The target is the phage gp6-like head-tail connector protein of Endozoicomonas montiporae: MQFLTLDQIKQQLRIELDNTDEDSYLELIGSAAESAVESYLNRSLYADEVPDDDSTGLVIKNHIQMAMLLIVTDFHENRCDTAEQTERTVPPLAERLLSAHRIINL

The starting binder is a nanobody: QVQLVESGGGLVQAGGSLRLSCAASGRTFDIHAMGWFRQAPGKERDIVAAIDLKYGKTYYADSVKGRFTISRDNAKNTVYLQMNSLKPEDTAVYYCNAIWVDGFKIGFYNSWGQGTQVTVSS

Predicted structure:
Amino acid sequence: MQFLTLDQIKQQLRIELDNTDEDSYLELIGSAAESAVESYLNRSLYADEVPDDDSTGLVIKNHIQMAMLLIVTDFHENRCDTAEQTERTVPPLAERLLSAHRIINL
Amino acid sequence: QVQLVESGGGLVQAGGSLRLSCAASGRTFDIHAMGWFRQAPGKERDIVAAIDLKYGKTYYADSVKGRFTISRDNAKNTVYLQMNSLKPEDTAVYYCNAIWVDGFKIGFYNSWGQGTQVTVSS
């Protein structure tokens, strides 16, 4: 994970910080949420500065991290839904937090 | 849609080895991570190993570190789980998982394989 921490994810999911039983899974879904947000925005995210050679980069903001945590929550709550593979969408609040930053290629 | 097909399960003696394969088809460009979970009777489905396909980082449950290795073949959209030094407690149904994103529809998805039984006799 580049932007989220395990402690942030555990706080979001109401998991005790010293409970390490799911750490590998939480790192996986955290990394997937970060990648998914970058794909949705069609932009690379950066912690501090956008490099000079990236004209569409974005420094991460707190509301972008909140969107990532909402997506992690969705993955975690639905990890055992195996009876049928159903299409699901980004939580509406996460979409609202991200949409203004999205670059859409035609 | 991402479809997952697992293979390589079976019965093996303790101390033995198996190699699981999982081939992904469909919207494979949208896959961000693939991995293996396992479920023993009466237990929750738990992570075994996973790989982040964007960054190549691997993840392992503590109980399998040093014994299991996840790897990928990007040309075939396939992940492998090499399971060495198998123990009776590794007995479970092993499920392949993919996490994928449809940026066009703004969607985040889990896909699961059918499961393959691994039985380790003492």

The site is mostly helical. Target Tyr25, Leu28, Ala36, Ile71 and Phe75 offer hydrophobic surface, with charged residues such as Glu27, Glu38, Asp74 and Arg88 also present. The nanobody meets it with all three CDR loops and part of its framework. Numbering runs sequentially along each chain and follows no antibody scheme.

All structures and outcomes here are computed, not measured. Each mutant is built on, and compared with, the best design so far, called the working design.

## Mutant 1: Tyr55Arg and Lys105Gly

With Tyr55Arg and Lys105Gly, predicted binding improves. In CDR2, Arg55 turns tyrosine's hydrogen bond with target Glu38 into a salt bridge and adds a hydrogen bond to target Gln2. In CDR3, position 105 trades a salt bridge with target Glu87 for a backbone hydrogen bond to target Arg102. Either could explain the gain, and both enter the working design.

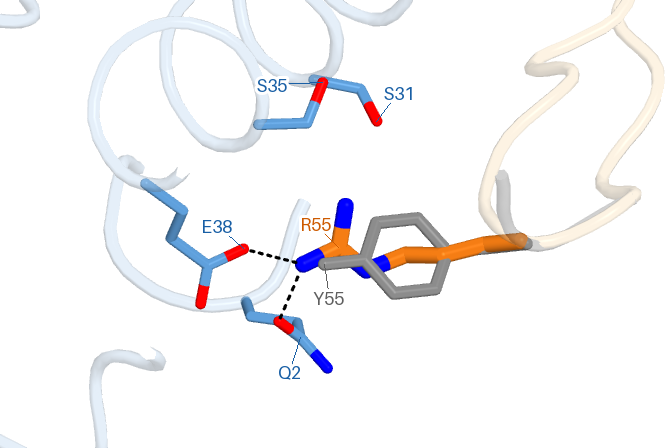
Tyr55Arg, with the old side chain gray, the new one orange, and target residues including Gln2 and Glu38 blue. The close-ups each come from a single predicted structure, whose polar contacts are dashed; the description keeps to bonds found in a majority of the models.

## Mutant 2: Gly107Arg and Asn110Asp

I read Gly107Arg with Asn110Asp as a large predicted loss. Both original CDR3 residues only graze the target, Gly107 near target Arg88 and Asn110 near target Phe75. The mutant cannot be placed reliably, so contacts offer no explanation.

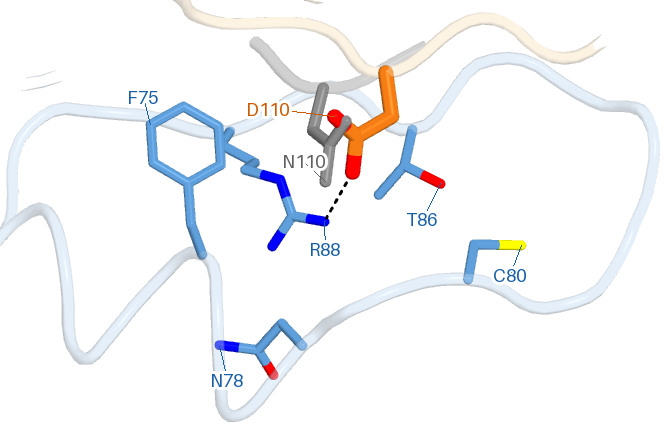
Asn110Asp beside target Phe75, Asn78 and Thr86.

## Mutant 3: Phe104Leu and Asn110Asp

Phe104Leu with Asn110Asp is expected to make the binder much less potent. Beforehand, the backbone of CDR3's Phe104 hydrogen-bonds to target Arg102; afterwards, the pose is uncertain. Asp110 recurs, and its charge may suit the surroundings of target Phe75 poorly, though it is not tested alone.

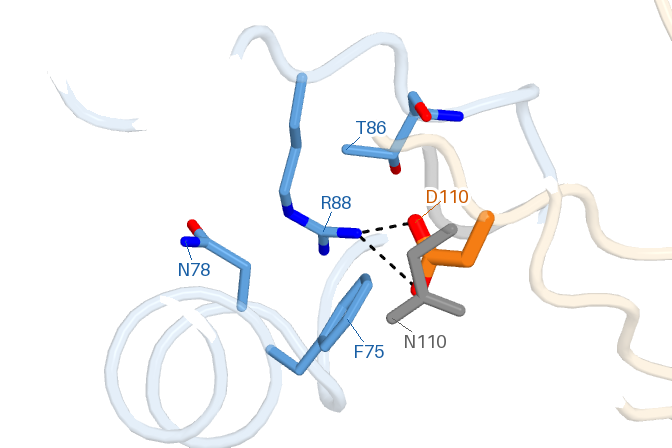
Asn110Asp with target Phe75, Asn78, Thr86 and Arg88.

## Mutant 4: Asp30Pro and Phe104Leu

The modelled affinity of Asp30Pro with Phe104Leu probably sinks below the working design's. Asp30 in CDR1 hydrogen-bonds to target Ser39, which proline's side chain cannot do. Without a dependable new pose, that cost cannot be separated from the change at 104.

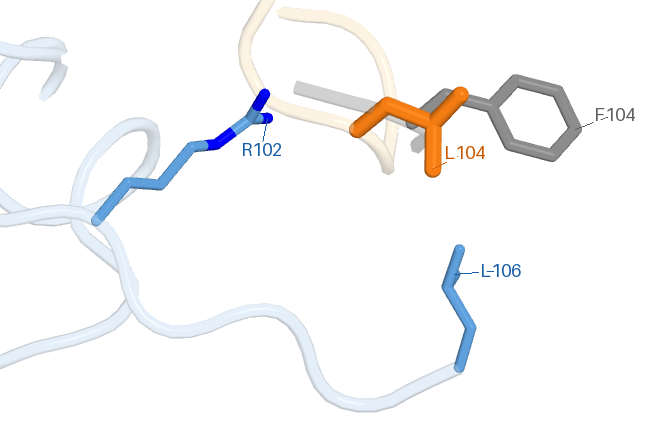
Phe104Leu near target Arg102 and Leu106.

## Mutant 5: Arg55Ser and Phe108Tyr

For Arg55Ser with Phe108Tyr, computed binding worsens. Serine cannot keep the salt bridge to target Glu38, and tyrosine adds a hydroxyl where CDR3's Phe108 rests against target Ile71, Phe75 and Val90. Either might hurt, but the mutant's placement is too uncertain to tell.

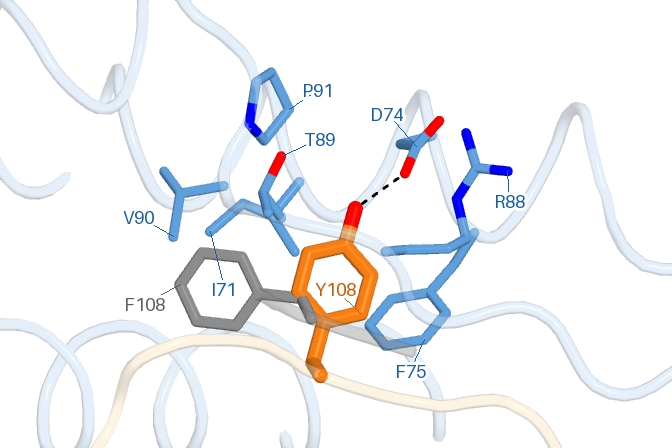
Phe108Tyr among target Ile71, Phe75 and Val90.

## Mutant 6: Asp52Lys and Lys54Asn

Asp52Lys with Lys54Asn looks to me like a heavy loss in predicted binding. In CDR2, Asp52 hydrogen-bonds to target Ser31, while Lys54 only brushes target Ser35. A longer, oppositely charged residue at 52 may break that bond, though no trustworthy pose emerges.

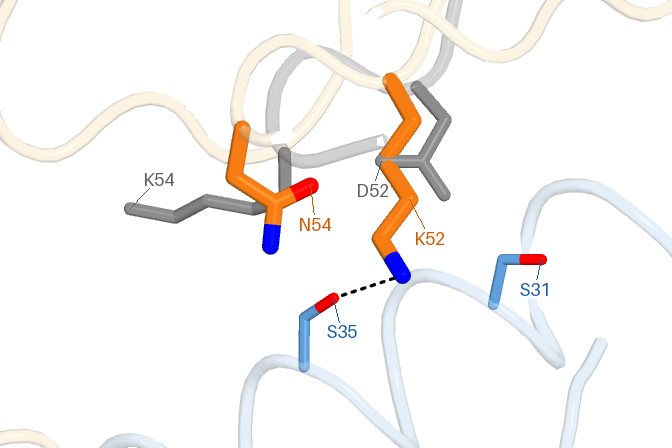
Asp52Lys and Lys54Asn beside target Ser31 and Ser35.

## Mutant 7: Gly107Arg and Phe108Leu

Gly107Arg with Phe108Leu is predicted to make the binder far more potent. Where glycine made little contact, Arg107 forms a salt bridge with target Asp74 and lies against target Arg88, despite their like charges. Leu108 keeps target Ile71 and Phe75 and exchanges its other partners for target Ala32 and Ala33.

The pose shifts, bringing binder Ile106 onto target Ala36 and Val37 but breaking the salt bridge from binder Lys57 to target Glu27. The smaller leucine may let the loop settle where arginine can reach its partner, so credit belongs to the pair. Both join the working design.

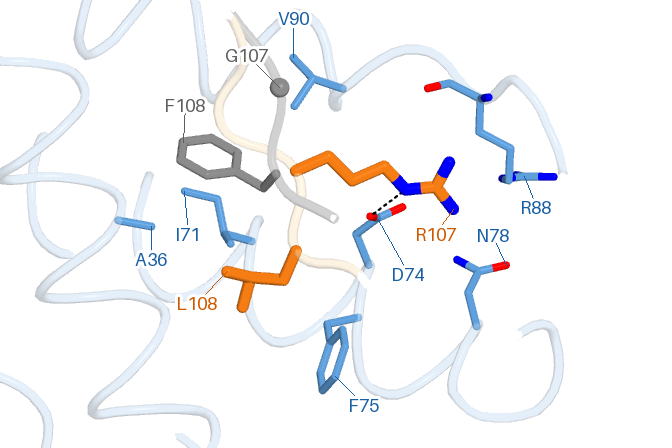
Gly107Arg and Phe108Leu with target Ile71, Asp74, Phe75 and Arg88.

## Mutant 8: Ile99Val and Arg107Asn

With Ile99Val and Arg107Asn, modelled affinity probably falls far below the working design's. Asn107 hydrogen-bonds to the backbone of target Arg88 but loses the bridge to target Asp74. In CDR3, the shorter Val99 keeps target Phe75 while exchanging target Leu28 for Ala32. The new contacts apparently fail to replace the old.

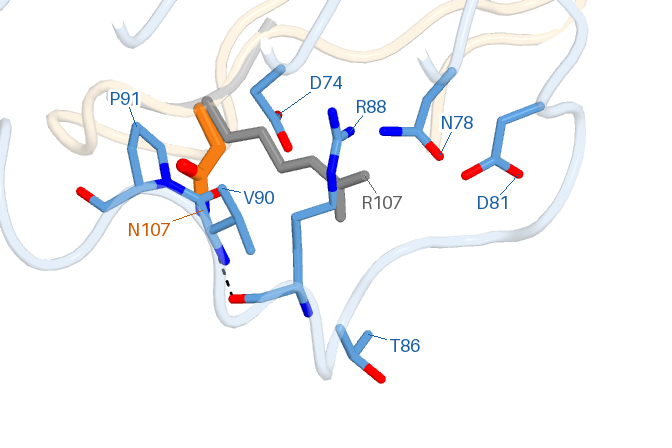
Arg107Asn near target Asp74, Arg88 and Val90.

## Mutant 9: Arg55Tyr and Gly105Ser

Next come Arg55Tyr and Gly105Ser, and predicted binding worsens. Arg55 now bridges to target Glu34 and Glu38, whereas tyrosine offers those acids just a hydrogen bond to Glu38. Position 105 is peripheral before and after. Lost charge pairing seems the likelier cause, even though binder Lys54 picks up a bridge to target Glu38.

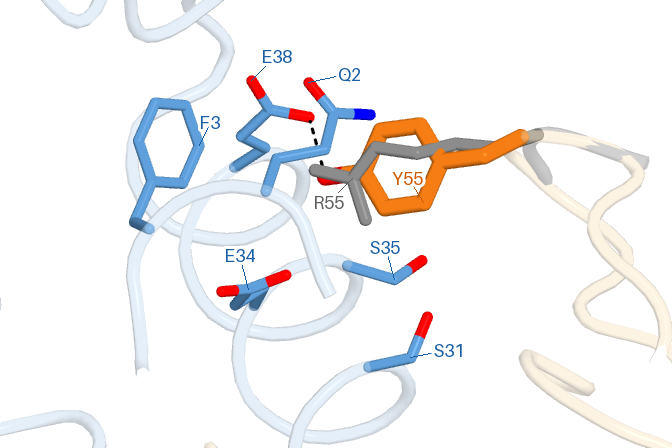
Arg55Tyr beside target Gln2, Glu34 and Glu38.

## Mutant 10: Leu108Trp and Asn110Asp

I count Leu108Trp with Asn110Asp as a large computed loss. Leu108 and Asn110 both lean on target Phe75. Tryptophan may be too bulky there, and aspartate's charge unwelcome, but there is no reliable pose to check.

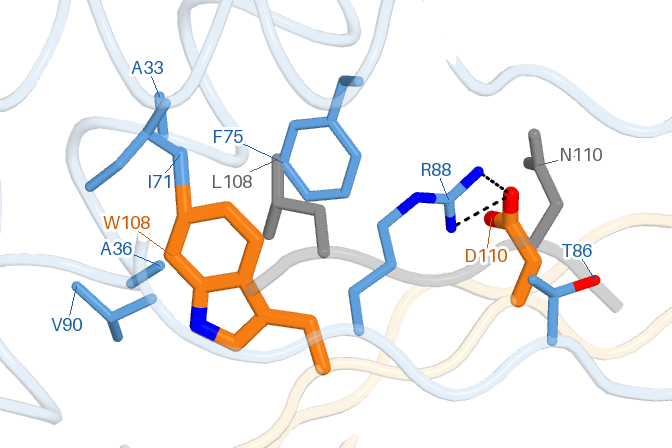
Leu108Trp and Asn110Asp among target Ala33, Ile71 and Phe75.

## Mutant 11: Ala33Gly and Ser111Val

Ala33Gly with Ser111Val is expected to leave the binder less potent. Glycine removes the CDR1 methyl group resting on target Leu28, while Val111 in CDR3 reaches target Gln85. The pose moves, taking binder His32 from target Ser35 to Ser31. Poorer coverage of target Leu28 may contribute.

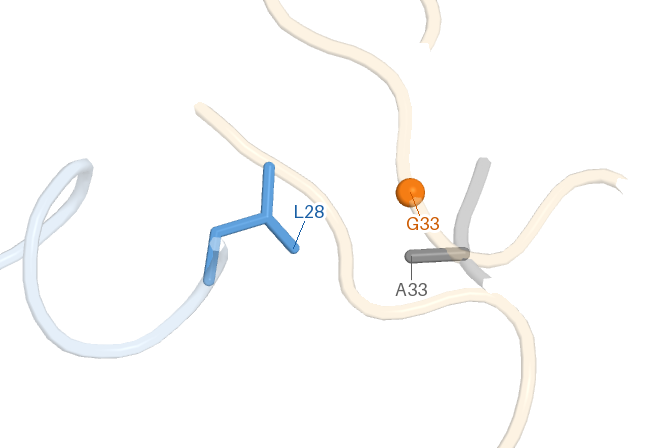
Ala33Gly next to target Leu28.

## Mutant 12: Arg107Pro and Tyr109Ala

The predicted affinity of Arg107Pro with Tyr109Ala probably drops steeply. Proline touches target Val90 but cannot pair with target Asp74, and binder Ile106 loses target Ala36, Val37 and Leu98. Position 109 makes little contact either way, which points toward the proline.

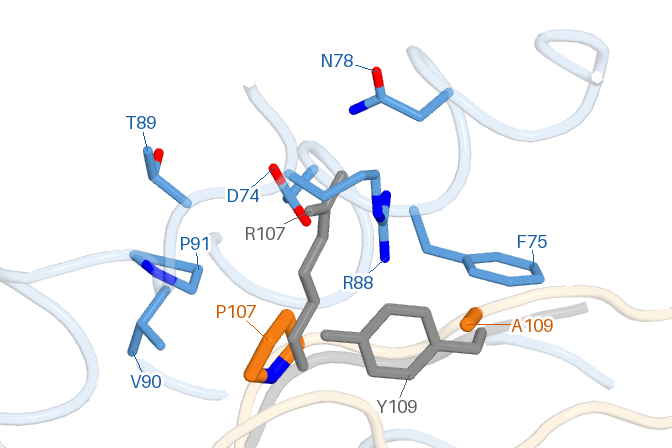
Arg107Pro and Tyr109Ala with target Asp74, Phe75, Arg88 and Val90.

## Mutant 13: Arg55Tyr and Arg107Gly

When Arg55Tyr and Arg107Gly restore two starting residues, computed binding worsens sharply. Both positions almost disengage, giving up the bridges to target Glu34, Glu38 and Asp74. Leu108 remains, so it apparently cannot sustain the interface without these arginines.

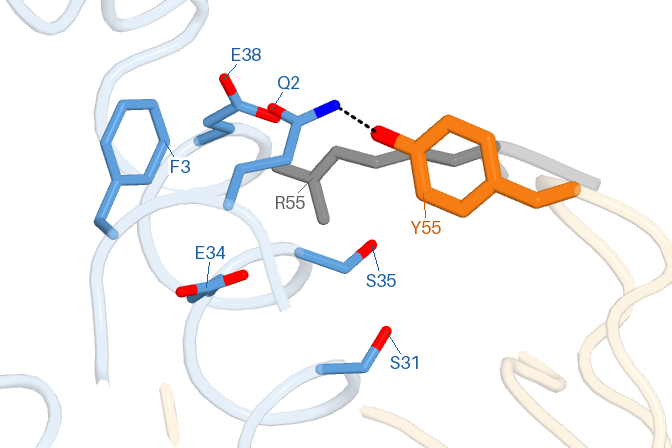
Arg55Tyr near target Gln2, Glu34 and Glu38.

## Mutant 14: Ala33Arg and Asn110Leu

As I see it, Ala33Arg with Asn110Leu is a major predicted loss. Arg33 leaves target Leu28 and bridges to target Glu27, while Leu110 keeps target Phe75 and adds target Leu28 and Cys80. These attractive contacts do not explain the result. An accompanying pose shift might, since it separates binder His32 from target Ser35 and binder Phe37 from target Tyr25.

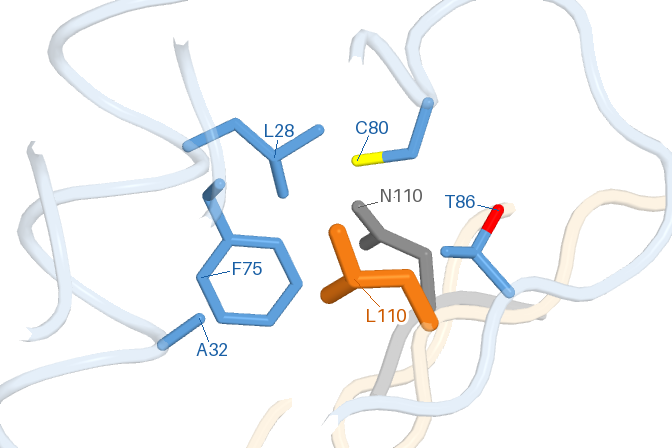
Asn110Leu near target Leu28, Phe75 and Cys80, with the old binder laid onto the new pose.

## Mutant 15: Arg107Leu and Asn110Lys

Arg107Leu with Asn110Lys is modelled as a much weaker binder. Leucine has no charge to offer target Asp74, and lysine puts one where Asn110 meets target Phe75. Both are plausible costs, though the new pose is unresolved.

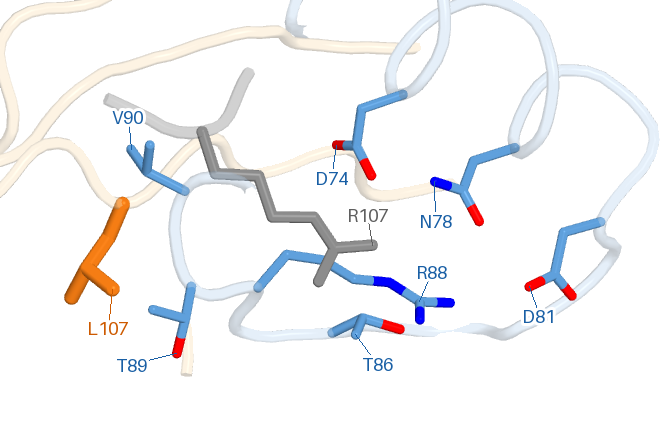
Arg107Leu beside target Asp74, Arg88 and Val90.

## Mutant 16: Arg55Gln and Arg107Asp

With Arg55Gln and Arg107Asp, expected affinity probably ends up far below the working design's. Gln55 holds no stable contact, and Asp107 only skims the target's loop around Arg88. Both arginines' salt bridges vanish, and target Asp74 may repel the new aspartate.

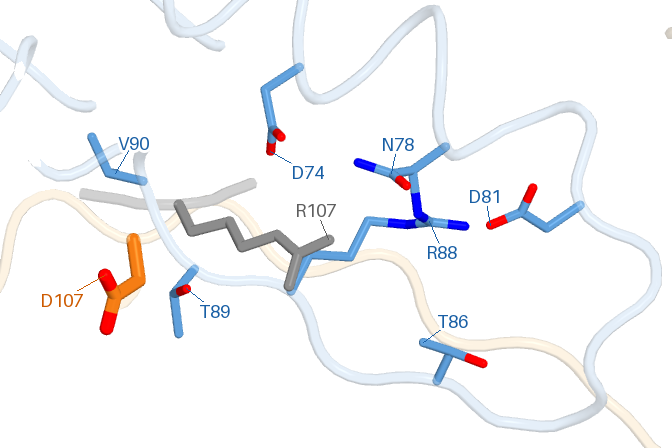
Arg107Asp with target Asp74, Arg88 and Thr89.

## Mutant 17: Arg55Tyr and Asn110Asp

For Arg55Tyr with Asn110Asp, predicted binding worsens greatly. Tyr55 retains only packing against target Gln2, and Asp110 trades target Phe75 for a backbone hydrogen bond with target Thr86. The pose shifts and binder Asp52 loses target Ser31, suggesting that CDR2's grip loosens more broadly.

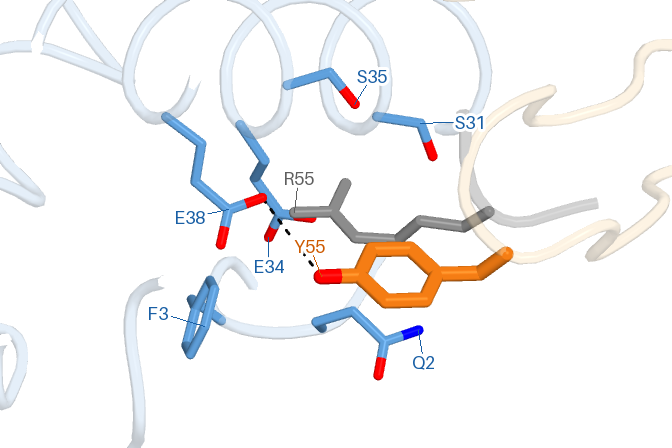
Arg55Tyr with target Gln2, Ser31, Glu34 and Glu38.

## What the target wants

The best design is mutant 7, which carries Tyr55Arg, Lys105Gly, Gly107Arg and Phe108Leu. It is predicted to bind far better than the start, with moderate confidence in the modelled interface.

Its sequence is: QVQLVESGGGLVQAGGSLRLSCAASGRTFDIHAMGWFRQAPGKERDIVAAIDLKRGKTYYADSVKGRFTISRDNAKNTVYLQMNSLKPEDTAVYYCNAIWVDGFGIRLYNSWGQGTQVTVSS

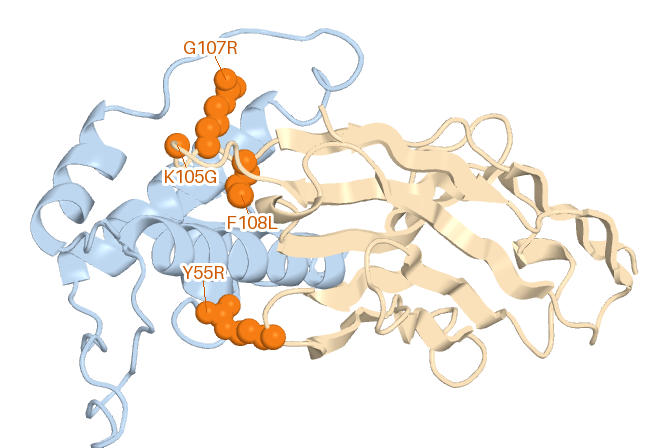
The final complex, with the target pale blue, the binder pale orange and the changed side chains as orange spheres.

The predictions favor a hydrophobic center flanked by two arginines. Binder Arg55 pairs with target Glu34 and Glu38, and binder Arg107 with target Asp74. The binder's aliphatic Ile99, Ile106 and Leu108 cover target Leu28, Ala36, Ile71 and Phe75. In support, small Ala33 sits on target Leu28, framework Phe37 and Ile47 meet target Tyr25, and polar His32 and Asp52 hydrogen-bond to target Ser35 and Ser31.

The predictions disfavor replacing either arginine, putting tyrosine or tryptophan at 108, reversing the charge at 52, or placing a charge at 110. Every mutation comes paired with another, so these preferences are inferences, and context matters: Gly107Arg accompanies a large predicted loss with Asn110Asp and a large predicted gain with Phe108Leu.